The target is a DUF3343 domain-containing protein from a Planctomycetota bacterium.

Target sequence: MVRGVVLFHTIHDLFRLEAELKRLGIATKAIPTPRELSSDCGSALAFDPAHLNAVRKAVEALKLETEGIAQIDH

Starting binder sequence: MERIIEVDGLIFWVEYDPEYNQYDIEAENGMYMGYSLDDGRIAAWKKVDGEIYPRSEIKDYDLLEQALEIILNN

Here is the predicted structure of the unmutated complex.
């Protein structure tokens, strides 16, 4: 199953994005950063790739400096 | 699905998430740990009164680790 993940510098930015996506009705899950990836805070926010454009727009609207958006197969 | 554990007088709720193959461990004082069964990686924070404390700033983090150890030894 392919999932999108957002990587963050801080846990605070993770929760800002999580709250915004919840407001938009987009389900997310906070997970340990997958082993094939790395992030400063060690946590990543997982989402259904069907929502990629909405997630990207939310990151931009919140002016978050993420460490990137990746896809994983799990 | 849900287990309740007590460590040093603190109550933890533990749930298994099959989508991510992960234990979600929540303490009554706002501590959280996500533990990946795939690779042993950890996401952790403490959330209280709207304040978010990253893993490195959780003073009683050892209680989270003790709860995890109980879960893994069962």
């Amino acid at each position: 199953m392919v999932r999108g993940v957002v990587l963050f510098h801080t846990i605070h930015d993770l929760f800002r994005l999580e709250a915004e996506l919840k407001r938009l009705g987009i389900a997310t899950k906070a997970i340990p950063t997958p082993r094939e990836l790395s992030s400063d805070c060690g946590s990543a926010l997982a989402f259904d790739p069907a929502h990629l454009n909405a997630v990207r727009k939310a990151v931009e609207a919140l002016k978050l400096e993420t460490e990137g958006i990746a896809q994983i197969d799990h | 699905m849900e287990r309740i554990i007590e460590v040093d007088g603190l109550i933890f709720w533990v749930e298994y998430d099959p989508e991510y193959n992960q234990y979600d461990i929540e303490a009554e004082n706002g501590m959280y740990m996500g533990y990946s069964l795939d690779d042993g990686r950890i996401a952790a924070w403490k959330k209280v009164d709207g304040e978010i404390y990253p893993r490195s700033e959780i003073k009683d983090y050892d209680l989270l680790e003790q709860a995890l150890e109980i879960i893994l030894n069962n």

Every structure and every effect on binding described here is a computational prediction, not a measurement.

The first candidate, containing p.Glu19Asp, p.Tyr20Leu and p.Lys47Asn, is predicted to bind far more loosely than the starting design, which remains the incumbent. In a binder loop, the shorter Asp19 loses the salt bridge to target Arg3 and a backbone hydrogen bond to target His74. Leu20 keeps contact with target Arg3, Lys29 and Ile31, but lacks tyrosine's hydrogen bond and its reach to Ala46 and His74. Asn47 gives up only a marginal contact, while binder Asp17 loses its salt bridge to target Lys29. Shortening the loop side chains is a plausible cause, although no replacement is isolated.

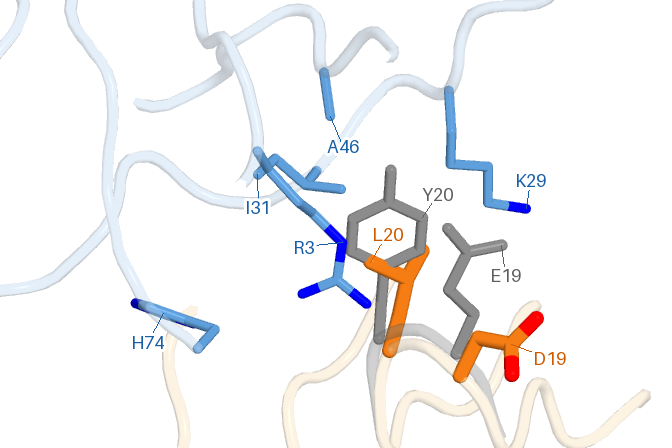
The p.Tyr20Leu and p.Glu19Asp replacements, with old side chains in gray, new ones in orange, and target Arg3, Lys29, Ile31, Ala46 and His74 in blue. Each close-up shows one of several predicted models, with close polar atoms joined by dashes; the text follows the consensus of the predictions, so the two can differ.

For the variant with p.Arg41Lys, p.Ile42Phe and p.Ala43Lys, the predicted strength of binding shrinks greatly. All lie in the binder's fifth strand, where Arg41 rests against target Pro32 and Arg35 and hydrogen-bonds to the Thr33 backbone. Binder Ala43 also meets Pro32, which Ile42 only grazes. The candidate cannot be placed reliably on the target, so there are no new contacts to explain the loss.

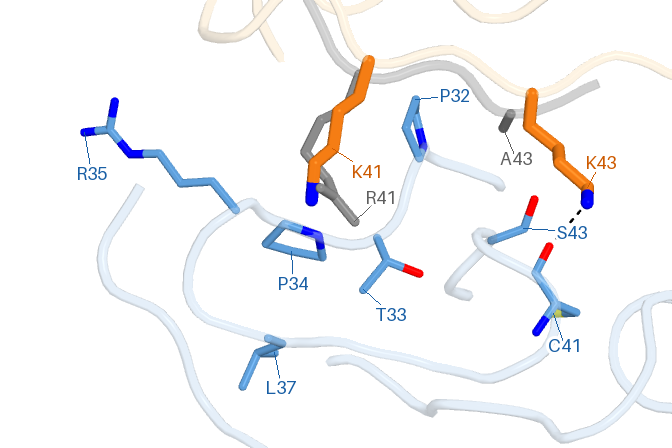
The p.Arg41Lys and p.Ala43Lys replacements near target Pro32, Thr33, Arg35 and Ser43.

If p.Asp39Thr, p.Arg41Ile and p.Ile42Ser are tested together, the candidate should come out far behind the incumbent. Thr39, in a loop, stays against target Arg35 and adds a backbone hydrogen bond to it, while Ser42 remains peripheral. Ile41 preserves the packing against target Pro32 and Arg35, but its hydrocarbon side chain cannot hydrogen-bond to the Thr33 backbone, which may contribute to the decline.

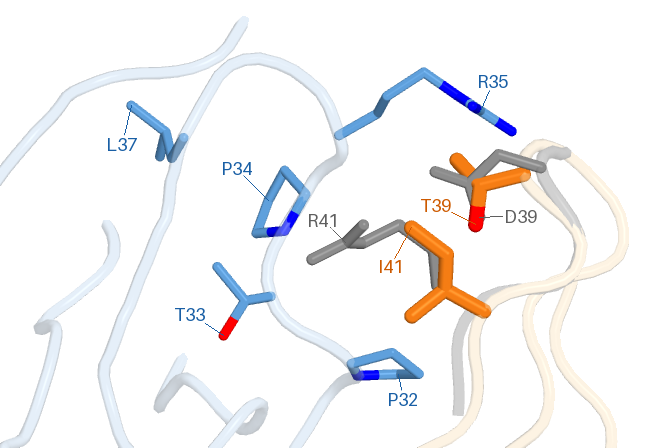
The p.Arg41Ile and p.Asp39Thr replacements beside target Pro32, Thr33 and Arg35.

The sequence containing p.Asp24Pro is expected to bind more loosely. Asp24, in the binder's third strand, forms a salt bridge with target Lys29, whereas proline makes no lasting contact. Proline also lacks the amide hydrogen used in strand pairing. New contacts from binder Ser36 and Arg41 apparently fail to compensate.

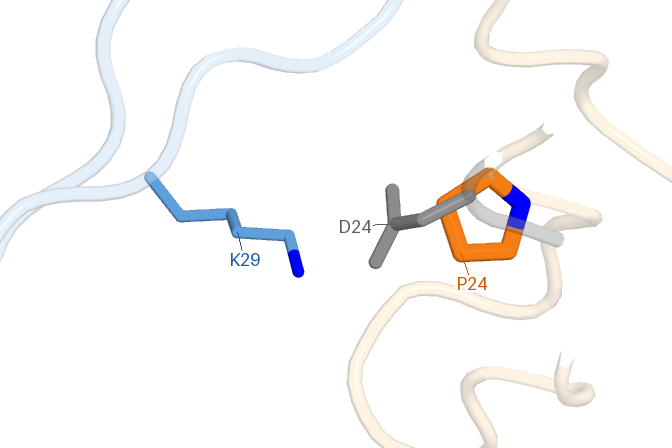
The p.Asp24Pro replacement and target Lys29.

For the p.Arg41Ile variant, the computed strength of binding falls sharply. No dependable binding arrangement emerges, but this replacement alone is enough to damage the starting design. In this background, arginine's hydrogen bond to the target Thr33 backbone, or its polar character more generally, may be something isoleucine cannot supply.

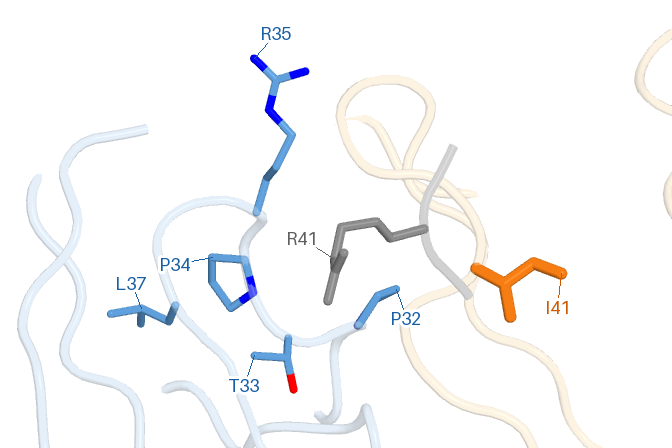
The p.Arg41Ile variant laid onto the incumbent's pose, near target Pro32, Thr33 and Arg35.

If p.Asp60Glu is tested, it should come out about level with the incumbent, which is retained. Neither acid makes a persistent target contact from this binder loop, so lengthening the side chain while keeping its charge has little to disturb.

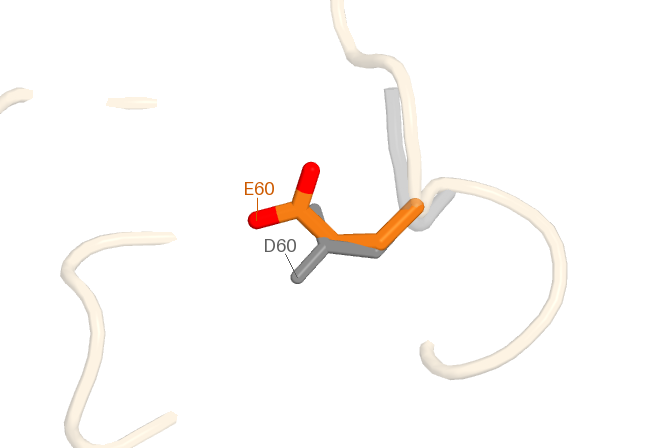
The p.Asp60Glu replacement, with no target residue close enough to draw.

The sequence containing p.Glu19Gln, p.Arg41Ile and p.Ala43Pro is predicted to bind much more loosely. Neutral Gln19 has a backbone hydrogen bond to target Arg3 in place of the salt bridge, Ile41 scarcely reaches target Pro32, and position 43 shifts its contact from Pro32 to target Gly42. Despite gains at binder Ser36, Asp38 and Asp39, Trp45 loses target Ala30 and Ile52 loses target Ile11. Since Ile41 is harmful alone, the cost of its companions is uncertain.

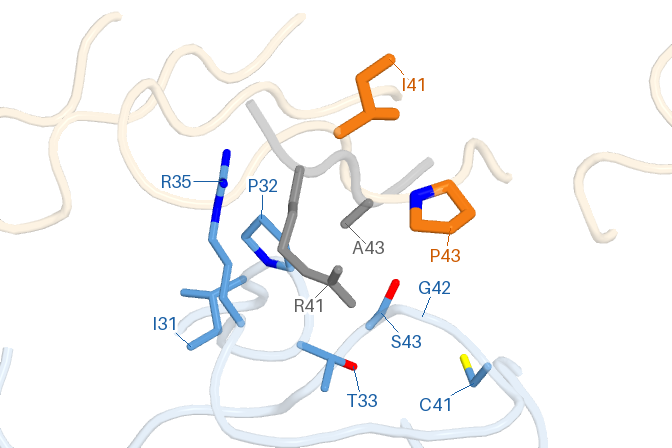
The p.Arg41Ile and p.Ala43Pro replacements near target Pro32, Arg35 and Gly42.

For the variant with p.Tyr20Phe, p.Arg41Thr and p.Ile42Ser, the modelled strength of binding shrinks greatly. Phe20 keeps all of tyrosine's packing but, without the hydroxyl, drops the hydrogen bond to target Arg3. Thr41 touches only target Pro32, and Ser42 leaves the interface. Binder Ala43 and Trp45 also part from target Pro32 and Ala30, respectively. This suggests a poorly seated fifth strand, without singling out any replacement.

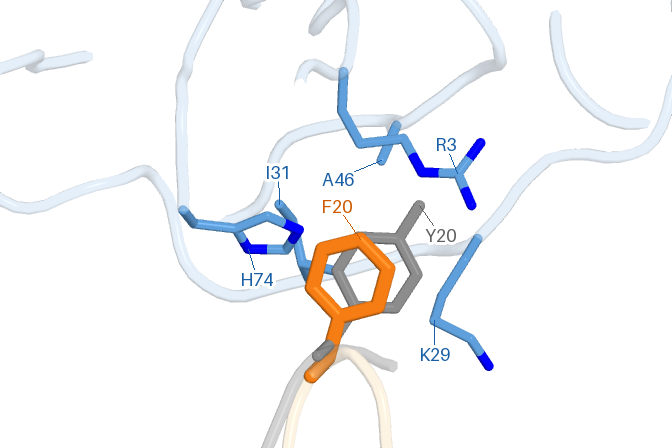
The p.Tyr20Phe replacement among target Arg3, Lys29, Ile31, Ala46 and His74.

A candidate combining p.Tyr20Asp, p.Asp24Glu and p.Asp39Glu should finish far behind the incumbent. Its position on the target is too uncertain for contacts to be assigned. The original residues face the target's basic Arg3, Lys29 and Arg35, so acids might seem suitable. Aspartate, however, cannot reproduce the ring's packing against target Ile31 and Ala46, which is one possible explanation.

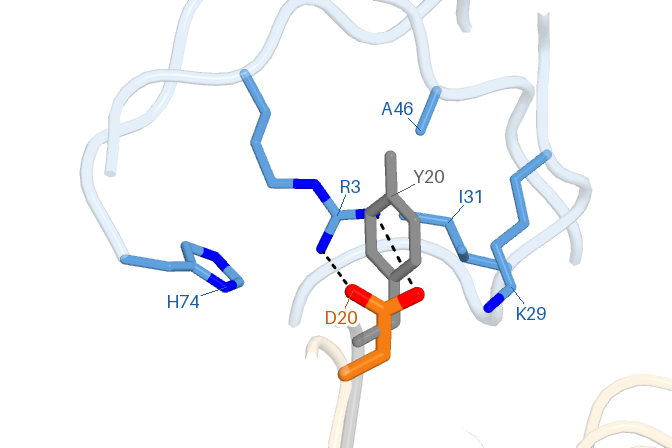
The p.Tyr20Asp replacement with target Arg3, Lys29, Ile31, Ala46 and His74.

The sequence containing p.Gly40Glu is predicted to bind more tightly and becomes the incumbent. Gly40, in the fifth strand, has no stable target contact, and Glu40 only brushes target Arg35. The clearer changes are nearby: binder Ser36 now meets target Pro32, while Asp39 meets target Pro34 and hydrogen-bonds to the Arg35 backbone. Replacing a flexible glycine may steady this segment, and a negative charge near Arg35 may also help.

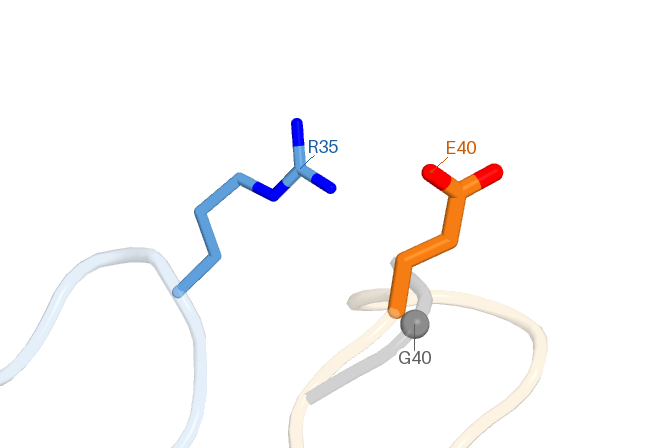
The p.Gly40Glu replacement and target Arg35.

For the variant with p.Tyr20Lys, p.Gly34Ala and p.Glu40Leu, predicted binding weakens severely. No trustworthy complex results, so any explanation is tentative. Lys20 would put a positive charge where the ring lies against target Arg3 and Lys29, Ala34 adds bulk to the fourth strand near target Pro32, and Leu40 removes the newly acquired acid.

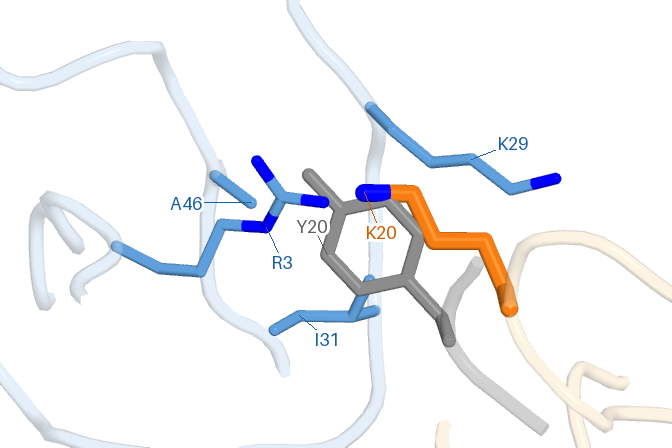
The p.Tyr20Lys replacement near target Arg3, Lys29, Ile31 and Ala46.

If p.Asp24Gln is tested, it should fall far behind the incumbent. The salt bridge to target Lys29 becomes a hydrogen bond from a neutral amide, and binder Gln22 stops packing against target Ile31. Together with the proline result, this suggests that position 24 needs its negative charge, although side-chain length may matter too.

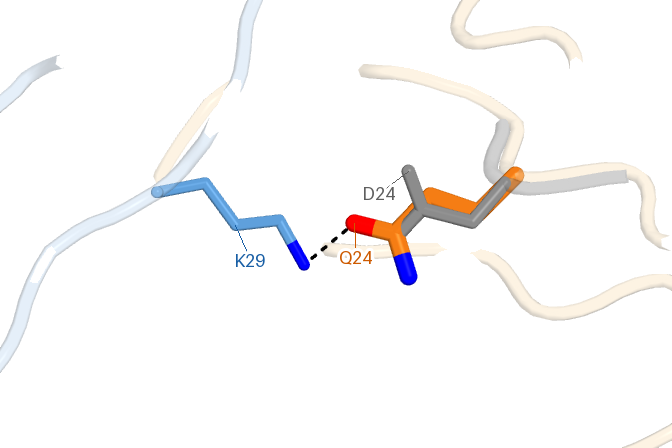
The p.Asp24Gln replacement and target Lys29.

The sequence containing p.Tyr20Phe, p.Arg41Thr and p.Ala43Met is expected to bind more tightly and takes over as incumbent, carrying Glu40 with it. Phe20 retains the ring's packing without the hydrogen bond to target Arg3. Thr41 stays against target Arg35 but surrenders arginine's hydrogen bonds to the backbone of Thr33, Pro34 and Leu37. Met43 extends alanine's contact with target Pro32 and Ser43 to Ala30 and Ile31, although binder Trp45 loses Ala30 and Asp39 loses Pro34.

The long, flexible methionine may repay the lost hydrogen bonds through nonpolar packing. However, the earlier candidate with Phe20 and Thr41 also differs at positions 40 and 42, so the reversal cannot be credited to Met43 alone.

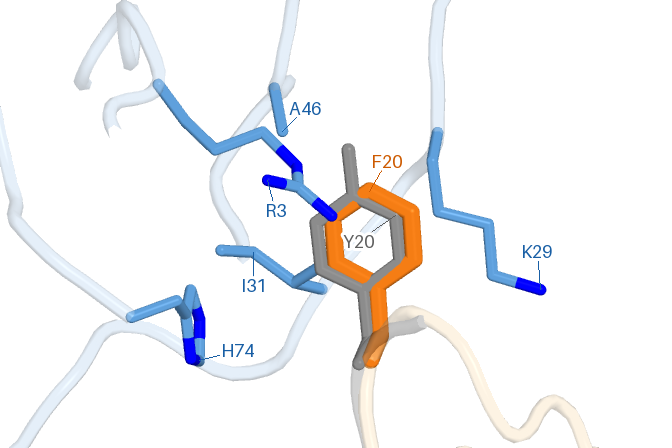
The p.Tyr20Phe replacement beside target Arg3, Lys29, Ile31, Ala46 and His74.

For the p.Phe20Leu variant, the computed strength of binding drops steeply. Leucine still meets target Arg3, Lys29 and Ile31 but misses Ala46, and binder Asp17 loses both its packing and its salt bridge with Lys29. This echoes the first candidate, now with the replacement isolated. Hydrophobicity seems insufficient here, and the reach and flat face of an aromatic ring probably matter.

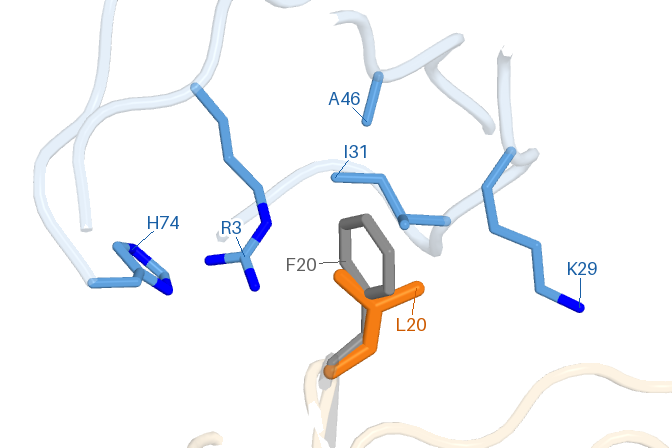
The p.Phe20Leu replacement among target Arg3, Lys29, Ile31, Ala46 and His74.

Tested together, p.Tyr23Leu, p.Ile42Ser and p.Lys59Glu should come out roughly level with the incumbent, and they are not carried forward. Binder positions 23 and 59 have no regular target contact before or after, and Ser42, like isoleucine, only skims target Pro32 and Gly42. A few contacts shift elsewhere with little net effect. Ser42 is thus tolerated in this setting, which hints that its companions account for the earlier losses.

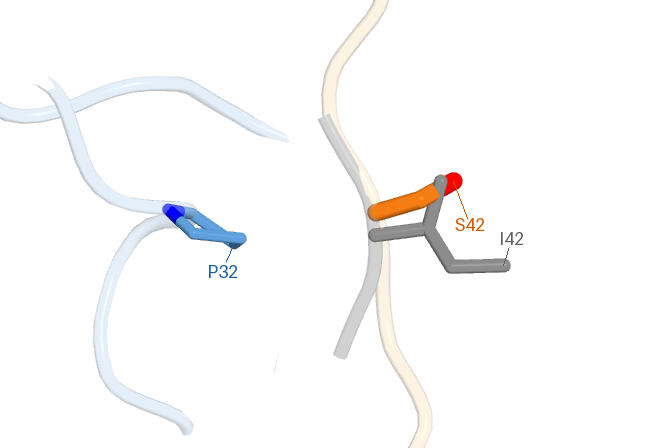
The p.Ile42Ser replacement and target Pro32.

The sequence containing p.Thr41Leu is predicted to bind more loosely. Leucine keeps threonine's contact with target Arg35 and adds Pro32, so the contacts do not explain the result. Given the earlier isoleucine outcome, a purely hydrocarbon side chain may be ill suited to the polar backbone groups along this target loop.

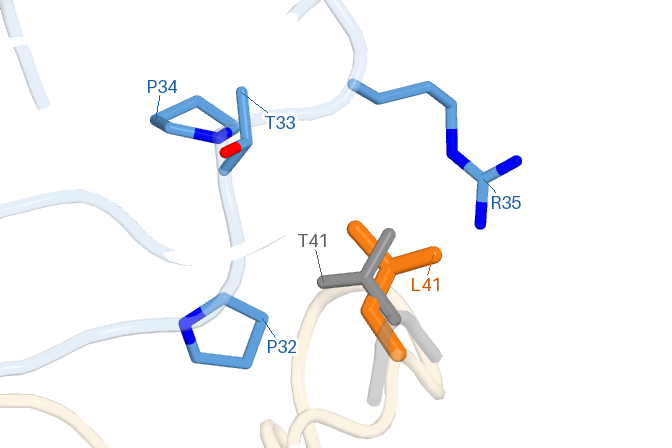
The p.Thr41Leu replacement beside target Pro32, Thr33, Pro34 and Arg35.

For the variant with p.Met1Pro, p.Lys47Glu and p.Lys59Glu, the predicted strength of binding persists, and the incumbent stays. None of these binder positions consistently touches the target with either residue, which probably explains why even charge reversals are tolerated. Binder Glu19 loses its backbone hydrogen bond to target Arg3, and Ile52 its packing against target His12, without evident cost.

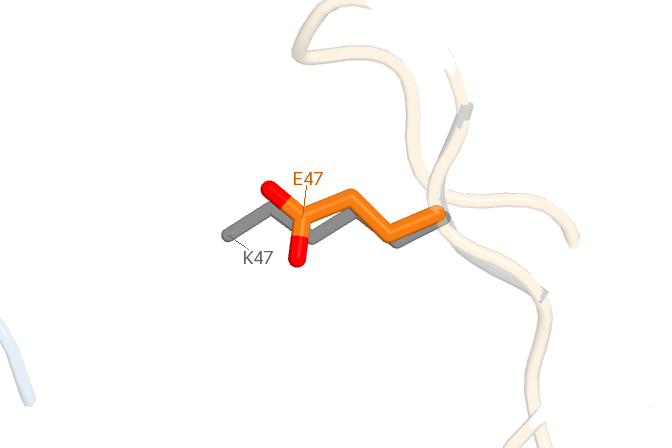
The p.Lys47Glu replacement, with no target residue near enough to draw.

If p.Asp39His is tested, it should come out behind the incumbent. Asp39 lies against target Arg35 and hydrogen-bonds to it through both its own backbone and its side chain. Histidine packs against target Pro34 and Arg35 but forms neither bond. Elsewhere, binder Glu19 and Phe20 gain contact with target His74, while Glu19 loses its backbone bond to Arg3. The small acid's polar interactions appear to be worth more than the added packing.

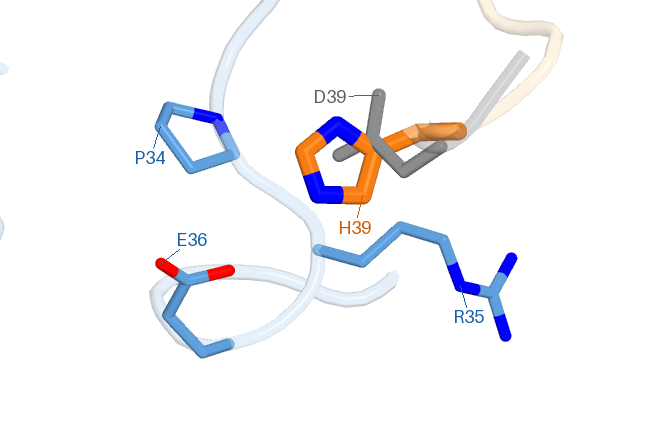
The p.Asp39His replacement near target Pro34, Arg35 and Glu36.

The sequence containing p.Glu19Leu, p.Phe20Val and p.Asp39Asn is expected to bind far more loosely and is set aside. Leu19 keeps the backbone hydrogen bond to target Arg3 but cannot form the salt bridge. Val20 reaches target Lys29 and Ile31 but no longer Arg3 or Ala46, and Asn39 loses the side-chain bond to the target Arg35 backbone. Each loss could contribute, and their shares cannot be separated.

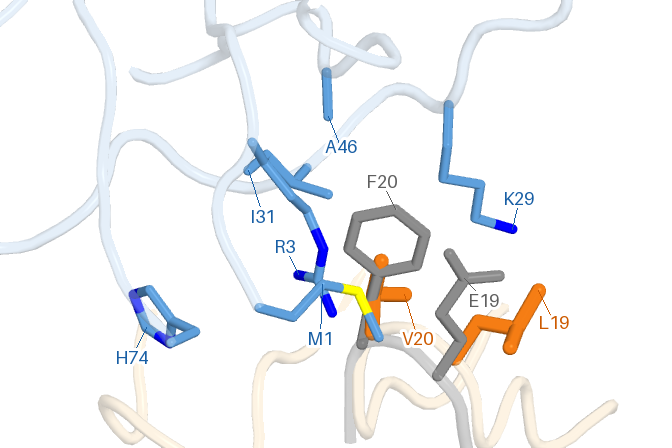
The p.Phe20Val and p.Glu19Leu replacements near target Arg3, Lys29, Ile31 and Ala46.

The best design overall therefore carries p.Tyr20Phe, p.Gly40Glu, p.Arg41Thr and p.Ala43Met. It is predicted to bind far better than the starting design, and its interface is modelled with confidence.

Final binder sequence: MERIIEVDGLIFWVEYDPEFNQYDIEAENGMYMGYSLDDETIMAWKKVDGEIYPRSEIKDYDLLEQALEIILNN

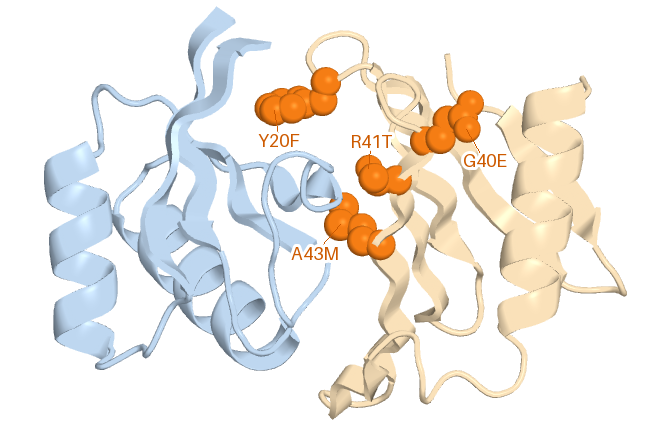
The whole final complex, with the target in pale blue, the binder in pale orange and side chains that differ from the start as orange spheres.

The predictions favor a binder that meets the target's Arg3 and Lys29 with acids arranged around an aromatic ring. Binder Asp17 and Asp24 pair with Lys29, Glu19 pairs with Arg3, and phenylalanine or tyrosine at position 20 spans these residues along with target Ile31 and Ala46. Single replacements support Asp24 and the ring most directly.

Along the target loop around Arg35, the favored arrangement is a hydrogen-bonding aspartate at binder position 39, glutamate in place of glycine at 40, and a polar residue at 41. Arginine serves there alongside Ala43, whereas threonine is supported only in the combination that includes Met43, which covers target Ala30 to Pro32. Binder Gln22 hydrogen-bonds to the target Ala30 backbone, Ser36 meets target Pro32, and the large nonpolar Trp45 and Ile52 cover the target's helical Ile11 and Phe15, although no candidate varies these positions.

The predictions argue against a nonaromatic residue at binder position 20, a neutral one at 24, histidine at 39, and isoleucine or leucine at 41. Positions with little or no target contact, including 1, 23, 42, 47, 59 and 60, can tolerate change but show no predicted gain from it.